Researcher: The target is bifunctional 4-hydroxy-2-oxoglutarate aldolase/2-dehydro-3-deoxy-phosphogluconate aldolase from Bacillales.

Target sequence: MLSRKPTELLQALSERKIVAIIRGISADKGDAAAQALADGGIVFLEVTLNTDGALGMISRFRERYEGRLRIGAGTVLDLDDAREAAAAGAEYLISPNFDEEVLQFGLERGLDVWPGTMTPTEIVRAYKAGASAVKLFPMATLGVGYLKEIRAPLDRIPMVATGGVNLQNIRTVLDAGAAAVGLGSNLVDKKLIAEGKFEELRALAQSFTDEVEGVRRA

Starting nanobody, numbered sequentially: EVQLVESGGGLVQPGGSLRLSCAASGFTSSILSEGWFRQAPGQEREFVAAIVSAGGGTDYSDSAEGRFTISRDNAKNTVYLQMNSLKPEDTGVYFCARRILDPDGSSLRVWGQGTQVTVSS

The two are predicted to dock like this:
């Protein structure tokens, strides 16, 4: 009764496992950061709307990386945010919370919506309302044990585990049943970006994608 | 202070066209988006169309899609709504709106006073 077929976008995310979250970086560094992340094997980028120049980044990334990256908007808190994100070309909407108007707007526009949830009630409500997946947030506080327990009764609802995921724990989080992970500053490293160290960012992204895919390099 | 003044409303027969204008004046912060909303008597104000400042992407309500076009003239600080194939259901007061970003990172919406559009045979 609760289970649905995944959307095309969610199927792709379940294979790639990683959403890279661009939050709070300088607008003039966004293009180089996106390029480095893509070169490191990242396919899913989320640009948070409280990031300076976010709408412009979404629009440029959609045009520049058509066929290579899947571009979404994060921190979509209300209907105004959702409309602007959609108009800028976002393919999916992510939020720290569940707002039913944002969800219904995204569905009407053919966008995936991954609302932020913590509790079984929020998770089930969001999924029943049409969310293709839920964001389980904040994972740094909740922990992998919480994820394991909540997965047991809710194993048919795809969950994107977000918060505190790093190279050391990403496999553990995925093995615990997350469909994918959201990676913020541990992947999209603000210091590397601010210092213009984009080859290091690329290498860091590659280490995450290698870990997820089981690739080992010399 | 930003002021928004709509014009171009009027009485038109079904199937006709109107072009609404929204002229802005005053100093303003960064513009996130501009849009049109409408309100029929006894109804809630509803979204019609929006245009994003960065990149010029647009979004339309289901009822507007294919019939209405939002556009912007930056030199005149004016946003337009071209309305074609008008139907009696399009009757109402049309408001333009701007969503702006204050320097402290908060956003707010500024409304115009509205212009009446009446579609009747």
């Amino acid at each position: 009764m609760l289970s649905r077929k995944p959307t095309e976008l969610l199927q792709a995310l379940s294979e790639r496992k990683i959403v890279a979250i661009i939050r709070g970086i300088s607008a003039d560094k966004g293009d180089a950061a996106a390029q480095a992340l893509a070169d490191g094997g990242i396919v899913f980028l989320e640009v948070t709307l409280n990031t300076d120049g976010a709408l412009g980044m979404i629009s440029r990334f959609r045009e520049r990386y058509e066929g290579r990256l899947r571009i979404g908007a994060g921190t979509v808190l209300d209907l105004d945010d959702a409309r602007e994100a959609a108009a800028a070309g976002a393919e999916y909407l992510i939020s720290p919370n569940f707002d039913e108007e944002v969800l219904q707007f995204g569905l009407e526009r053919g966008l995936d919506v991954w609302p932020g949830t913590m509790t079984p009630t929020e998770i089930v409500r969001a999924y029943k309302a049409g969310a293709s997946a839920v964001k389980l947030f904040p994972m740094a506080t909740l922990g992998v044990g919480y994820l394991k327990e909540i997965r047991a009764p809710l194993d048919r609802i795809p969950m994107v585990a977000t918060g505190g995921v790093n190279l050391q724990n990403i496999r553990t989080v995925l093995d615990a049943g997350a469909a994918a992970v959201g990676l913020g500053s541990n992947l999209v490293d603000k210091k590397l970006i601010a210092e213009g160290k984009f080859e290091e960012l690329r290498a860091l992204a590659q280490s995450f994608t290698d870990e997820v895919e089981g690739v080992r390099r010399a | 202070e930003v002021q928004l003044v709509e014009s171009g409303g009027g009485l038109v027969q079904p199937g006709g066209s109107l072009r609404l204008s929204c002229a802005a004046s005053g100093f303003t912060s960064s513009i996130l988006s501009e849009g049109w909303f409408r309100q029929a008597p006894g109804q809630e104000r509803e979204f019609v169309a929006a245009i994003v400042s960065a990149g010029g992407g647009t979004d339309y309500s289901d009822s507007a899609e294919g019939r209405f076009t939002i556009s912007r003239d930056n030199a005149k600080n004016t946003v337009y709504l071209q309305m074609n194939s008008l139907k009696p259901e399009d009757t109402g007061v049309y408001f333009c709106a701007r969503r702006i970003l204050d320097p402290d990172g908060s956003s707010l919406r500024v409304w115009g006073q509205g212009t009446q559009v009446t579609v009747s045979s």

Modeller: All structures and binding effects here are computed, not measured.

Researcher: The first round is V52H. The binder's Val52, in CDR2, rests against target Leu55, Glu84 and Ala87. What is the impact on binding strength?

Modeller: Predicted binding strength decreases, so the starting design remains the parent sequence. No reliable pose emerges, but a larger, polar ring may fit poorly against these helices.

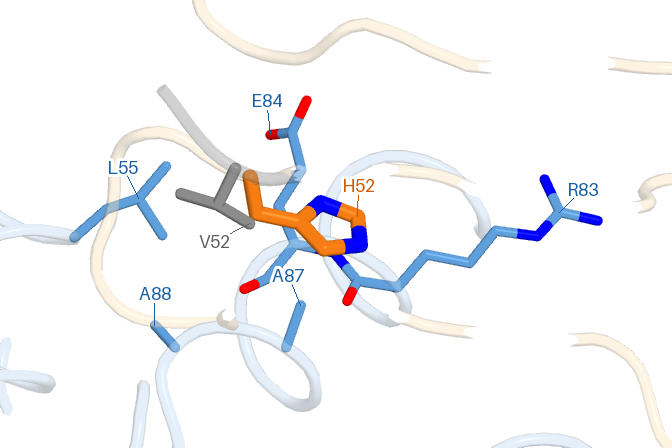
V52H overlaid on the parent's pose, with the old side chain gray, the new one orange, and target Leu55, Glu84 and Ala87 blue. Throughout, dashed lines are the polar contacts of just the one model drawn; a bond that most other predictions lack is treated as absent in the text.

Researcher: Binder Ser107, in CDR3, has no steady contact with the target. Does S107R lose or gain affinity?

Modeller: It gains a great deal of predicted affinity and becomes the parent sequence. Arg107 lies against target Leu49 and Asp81, forms a salt bridge with Asp81 and hydrogen-bonds to the Thr75 backbone. Binder Ser30 also gains a hydrogen bond to target Asp52. Arginine probably supplies the reach and positive charge that serine lacks.

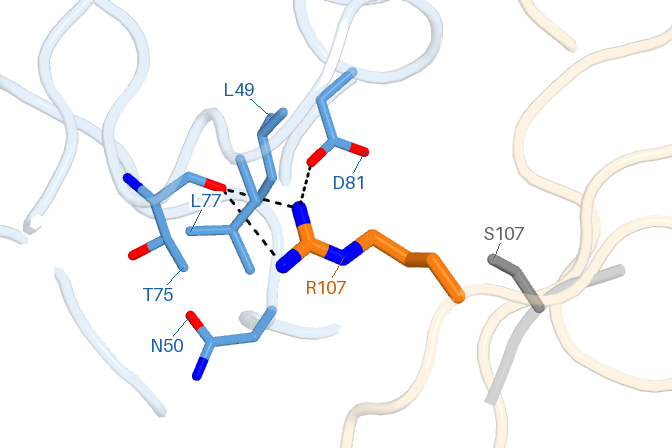
S107R beside target Leu49, Thr75 and Asp81.

Researcher: S30Y/V52K changes that Ser30, in CDR1, and the valine touching target Leu55, Glu84 and Ala87. Describe the consequence briefly.

Modeller: A large predicted decline, with no trustworthy pose. Tyrosine may disrupt the hydrogen bond, and lysine may be too long for the valine's site, but their effects cannot be separated.

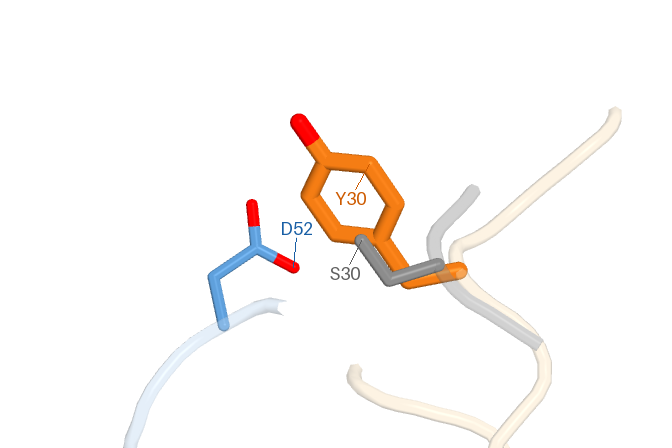
S30Y overlaid on the parent's pose near target Asp52.

Researcher: Binder Gly57, in CDR2, only grazes target Ala87. What is the expected outcome of G57F?

Modeller: Likely much impaired relative to the parent sequence. Phe57 meets target Ser59 and Ala87, but binder Ser30 loses its bond to Asp52, and binder Leu32 and Arg107 lose their packing against Leu55 and Asp81, respectively. Making room for the ring may shift the whole binder.

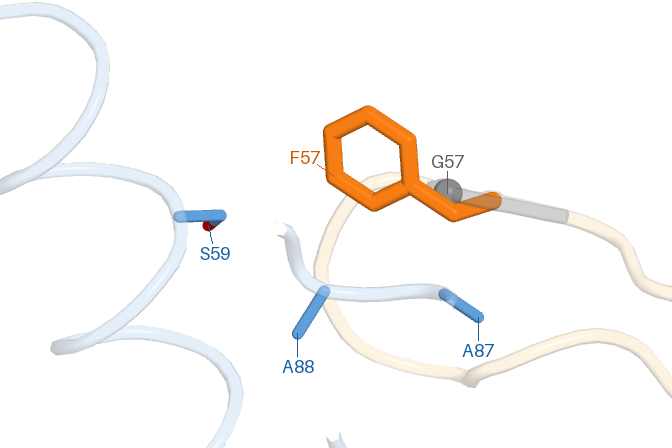
G57F with target Ser59, Ala87 and Ala88.

Researcher: Binder Arg107 engages target Leu49, Thr75 and Asp81. How does R107Y affect binding strength?

Modeller: Computed binding strength falls sharply. Tyrosine merely brushes target Leu49 and Asn50. The salt bridge and backbone hydrogen bond disappear, as does binder Ser30's bond. This suggests that size alone cannot replace arginine's charged, hydrogen-bonding tip.

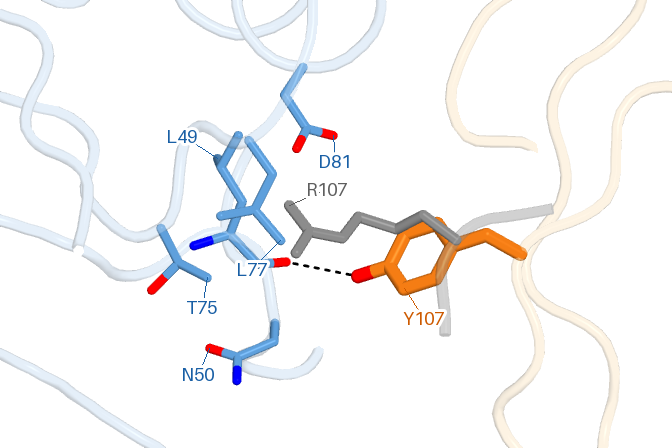
R107Y among target Leu49, Asn50, Thr75 and Asp81.

Researcher: Binder Gly55, in CDR2, hardly reaches target Ser59. Is affinity gained or lost with G55N?

Modeller: It gains predicted affinity, and the mutation joins the parent sequence. Asn55 settles against target Ser59 and hydrogen-bonds to the Ala87 backbone, while binder Ala54 now meets target Leu55. A small amide seems to fasten this loop without crowding it.

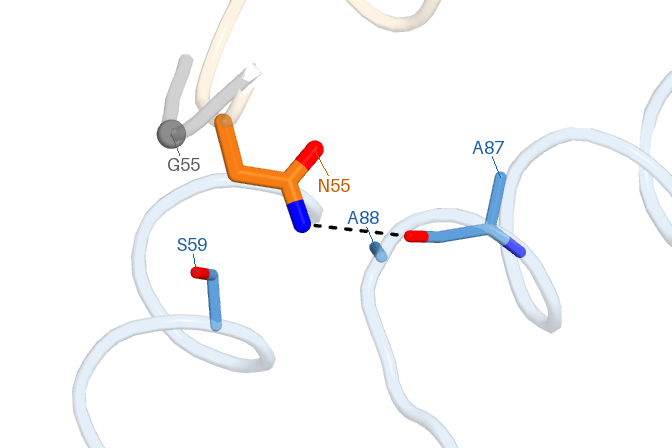
G55N near target Ser59, Ala87 and Ala88.

Researcher: Binder Arg99, in CDR3, lies against target Asp80 and forms salt bridges with Asp81 and Glu84. Sum up R99K.

Modeller: A steep modelled decline. Lysine keeps both bridges but packs against Glu84 instead of Asp80, and binder Ala54 loses target Leu55. Charge alone appears insufficient, and arginine's broad, flat tip may span this acidic cluster better.

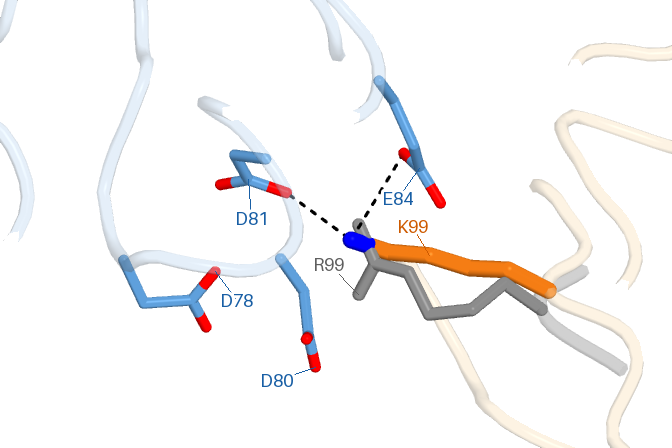
R99K facing target Asp80, Asp81 and Glu84.

Researcher: Binder Leu32, in CDR1, touches target Leu55, while Val52 touches Leu55, Glu84 and Ala87. Report the expected outcome of L32H/V52I.

Modeller: Likely impaired. Both positions keep their partners, with His32 adding a hydrogen bond to target Glu84 and Ile52 reaching Ala88. These contacts do not explain the loss, and neither mutation can be blamed alone.

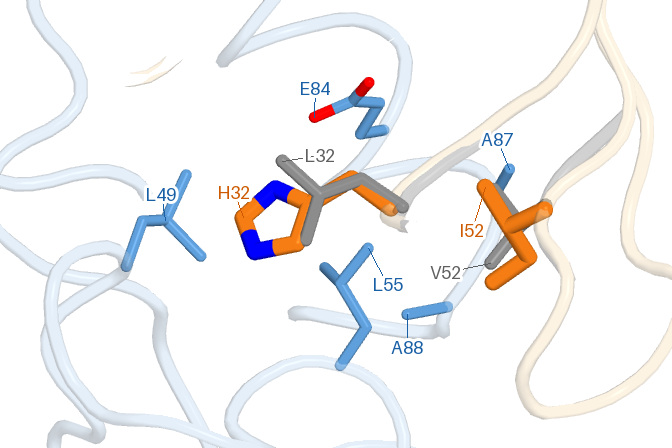
L32H/V52I with target Leu55, Glu84, Ala87 and Ala88.

Researcher: Binder Ser33 touches and hydrogen-bonds to target Glu84, and Asn55 contacts target Ser59 and the Ala87 backbone. What does S33H/N55S do to binding strength?

Modeller: Predicted strength drops greatly, and the pose is uncertain. Histidine might crowd Glu84, or serine might fall short of Ala87, but this round cannot tell which matters.

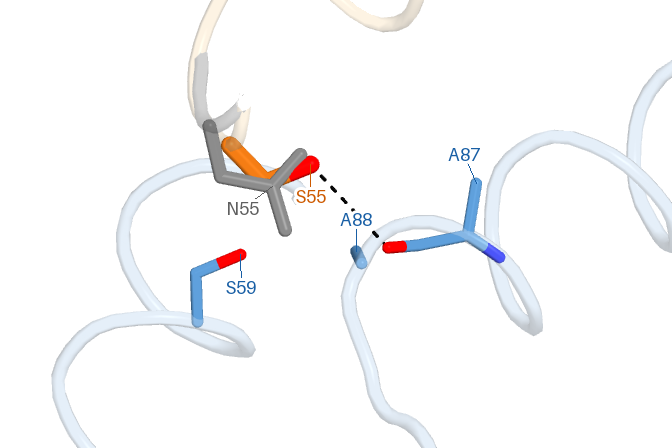
N55S beside target Ser59, Ala87 and Ala88.

Researcher: L32F changes only the binder leucine resting on target Leu55. Does it lose or gain affinity?

Modeller: It loses predicted affinity. Phe32 still touches Leu55, so the contacts offer no clear cause. Leucine's branched shape may simply fit better than a ring.

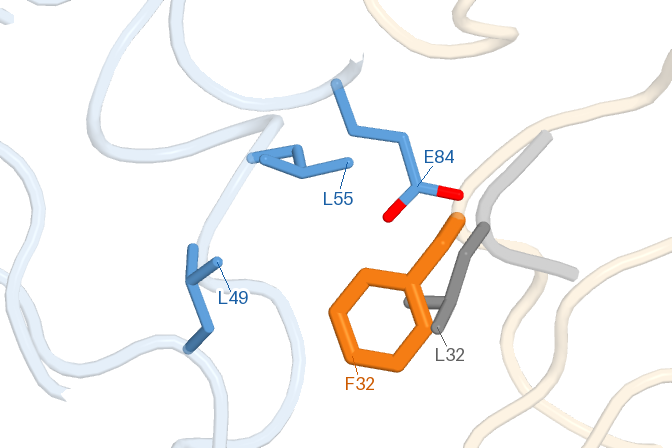
L32F near target Leu49, Leu55 and Glu84.

Researcher: N55D alters the binder asparagine that meets target Ser59 and the Ala87 backbone. What is the consequence, in brief?

Modeller: A large computed decline. Asp55 touches and hydrogen-bonds to Ser59, but the Ala87 bond is gone, and binder Ala54 leaves target Leu55. Asparagine can donate a hydrogen bond to a backbone carbonyl and charged aspartate cannot, which plausibly explains the difference.

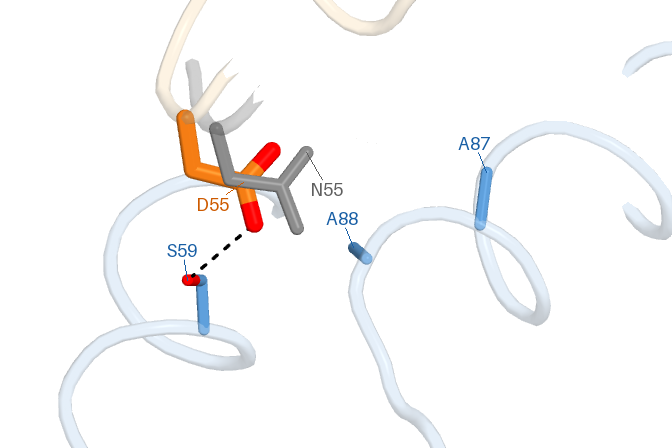
N55D with target Ser59, Ala87 and Ala88.

Researcher: In the binder's CDR3, Asp102 has no stable target contact and Arg109 forms a salt bridge with target Asp80. What is expected of D102T/R109K?

Modeller: Likely improved, and both mutations enter the parent sequence. Thr102 also lacks a steady contact, Lys109 keeps the bridge, and binder Asp59 loses a salt bridge to target Arg83. That leaves the gain unexplained. Removing a negative charge may help against an acidic surface, but neither mutation is isolated.

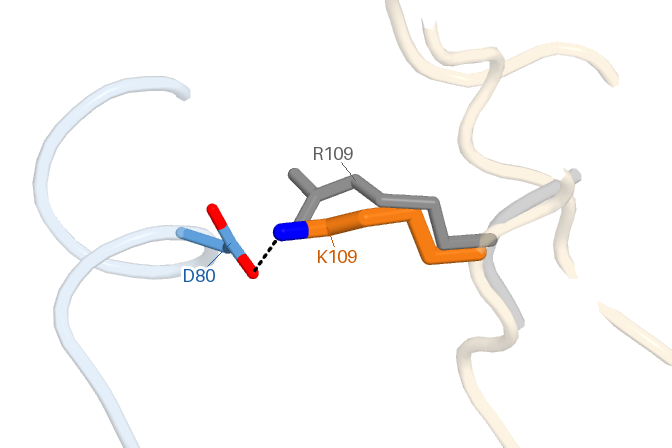
R109K opposite target Asp80.

Researcher: R99Q/K109H replaces the binder arginine at target Asp80, Asp81 and Glu84, and the lysine paired with Asp80. Identify the impact on binding strength.

Modeller: Modelled strength decreases sharply. There is no dependable pose to inspect, but removing two positive charges probably undoes much of the pairing with the acidic cluster.

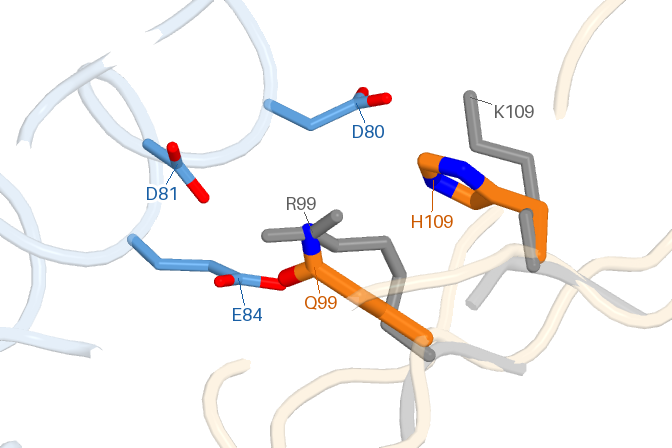
R99Q/K109H overlaid on the parent's pose by target Asp80, Asp81 and Glu84.

Researcher: Binder Val52 sits against target Leu55, Glu84 and Ala87, and Lys109 pairs with Asp80. Does V52Y/K109R gain or lose affinity?

Modeller: It is predicted to lose a great deal. The restored arginine keeps the Asp80 bridge, while Tyr52 trades target Leu55 for Arg83. Binder Asn55 loses its packing with target Ser59, as does binder Asp59 with Arg83 and Phe105. The ring may displace CDR2, though K109R could contribute to the loss.

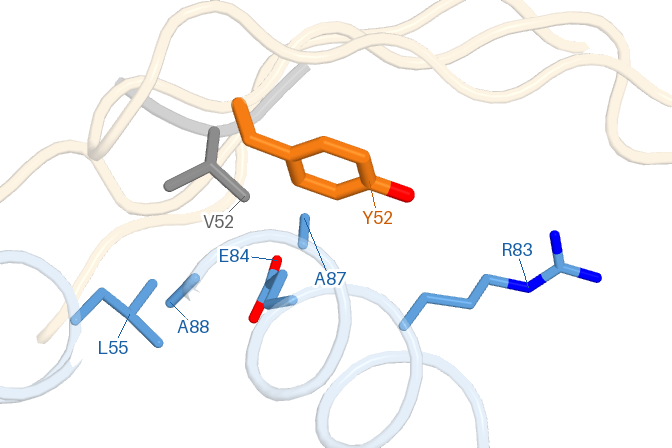
V52Y among target Leu55, Arg83, Glu84 and Ala87.

Researcher: S33G removes the binder side chain that touches and hydrogen-bonds to target Glu84. Give the consequence.

Modeller: Essentially none predicted, so the parent sequence keeps Ser33. Glycine makes no lasting contact, but binder Arg99 now also packs against Glu84, which may compensate.

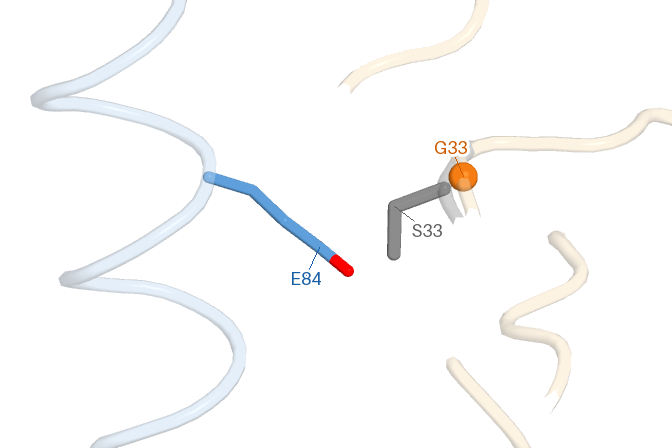
S33G next to target Glu84.

Researcher: Binder Ser30 now only skims target Asp52, while Val52 still meets Leu55, Glu84 and Ala87. What outcome is expected for S30N/V52Y?

Modeller: Likely impaired. Asn30 stays marginal, Tyr52 again swaps Leu55 for Arg83, and binder Asn55 and Asp59 lose the same packing as with V52Y/K109R. The repetition points toward tyrosine, although neither round tests it alone.

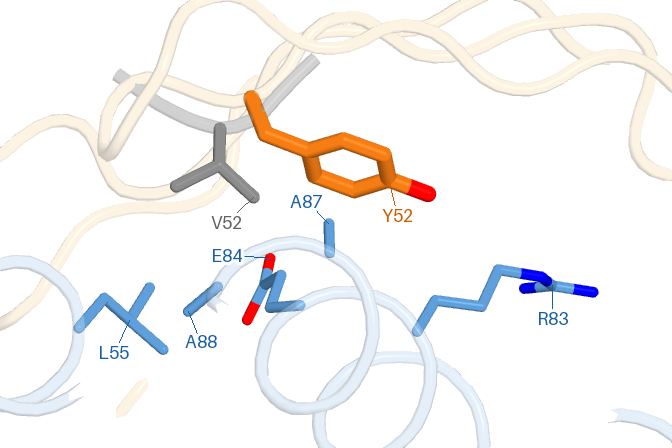
V52Y with target Leu55, Arg83, Glu84 and Ala87.

Researcher: Binder Asp59, in CDR2, lies against target Arg83 and Phe105 and forms a salt bridge with the target's Arg109. How does D59Q affect binding strength?

Modeller: Predicted strength is about the same, and the mutation is not kept. Gln59 retains the packing, adds target Ala87 and hydrogen-bonds to target Arg109. Those contacts may offset the lost charge pair.

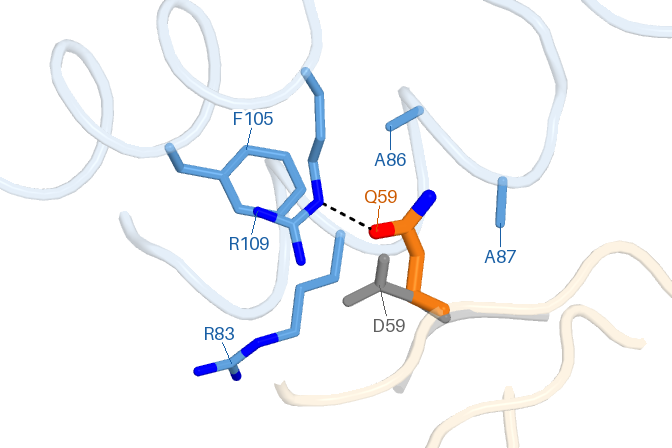
D59Q beside target Arg83, Ala87, Phe105 and Arg109.

Researcher: Which design ranks best overall?

Modeller: The one carrying G55N/D102T/S107R/R109K. It is predicted to bind far better than the start, and its interface is modelled with confidence.

Its sequence is: EVQLVESGGGLVQPGGSLRLSCAASGFTSSILSEGWFRQAPGQEREFVAAIVSANGGTDYSDSAEGRFTISRDNAKNTVYLQMNSLKPEDTGVYFCARRILTPDGSRLKVWGQGTQVTVSS

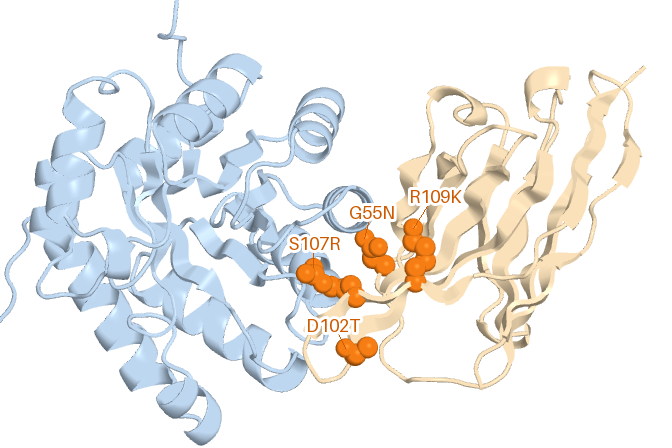
The final complex, with the target pale blue, the binder pale orange and side chains that differ from the start as orange spheres.

Researcher: What does this target want from a binder?

Modeller: The predictions favor positive CDR3 side chains facing target Asp80, Asp81 and Glu84. Arginine is preferred at binder position 99, where even lysine falls short, and at 107, where it also reaches target Leu49 and the Thr75 backbone. At binder position 109, either lysine or arginine bridges to Asp80, and the best design combines lysine with Thr102.

Around target Leu55 and Ala87, they favor compact nonpolar side chains, namely binder Leu32, Val52 and Ala54, with Asn55 bonding to the target backbone. Binder Leu101 covers target Asn50 and Asp52, while framework Phe47 and Tyr60 contact target Arg83 and Arg109, respectively. There is some freedom at binder positions 33 and 59, which tolerate glycine and glutamine, respectively.

On the binder, the predictions argue against rings at 32, 52, 57 and 107, aspartate at 55, and removing the positive charges at 99 and 109 together.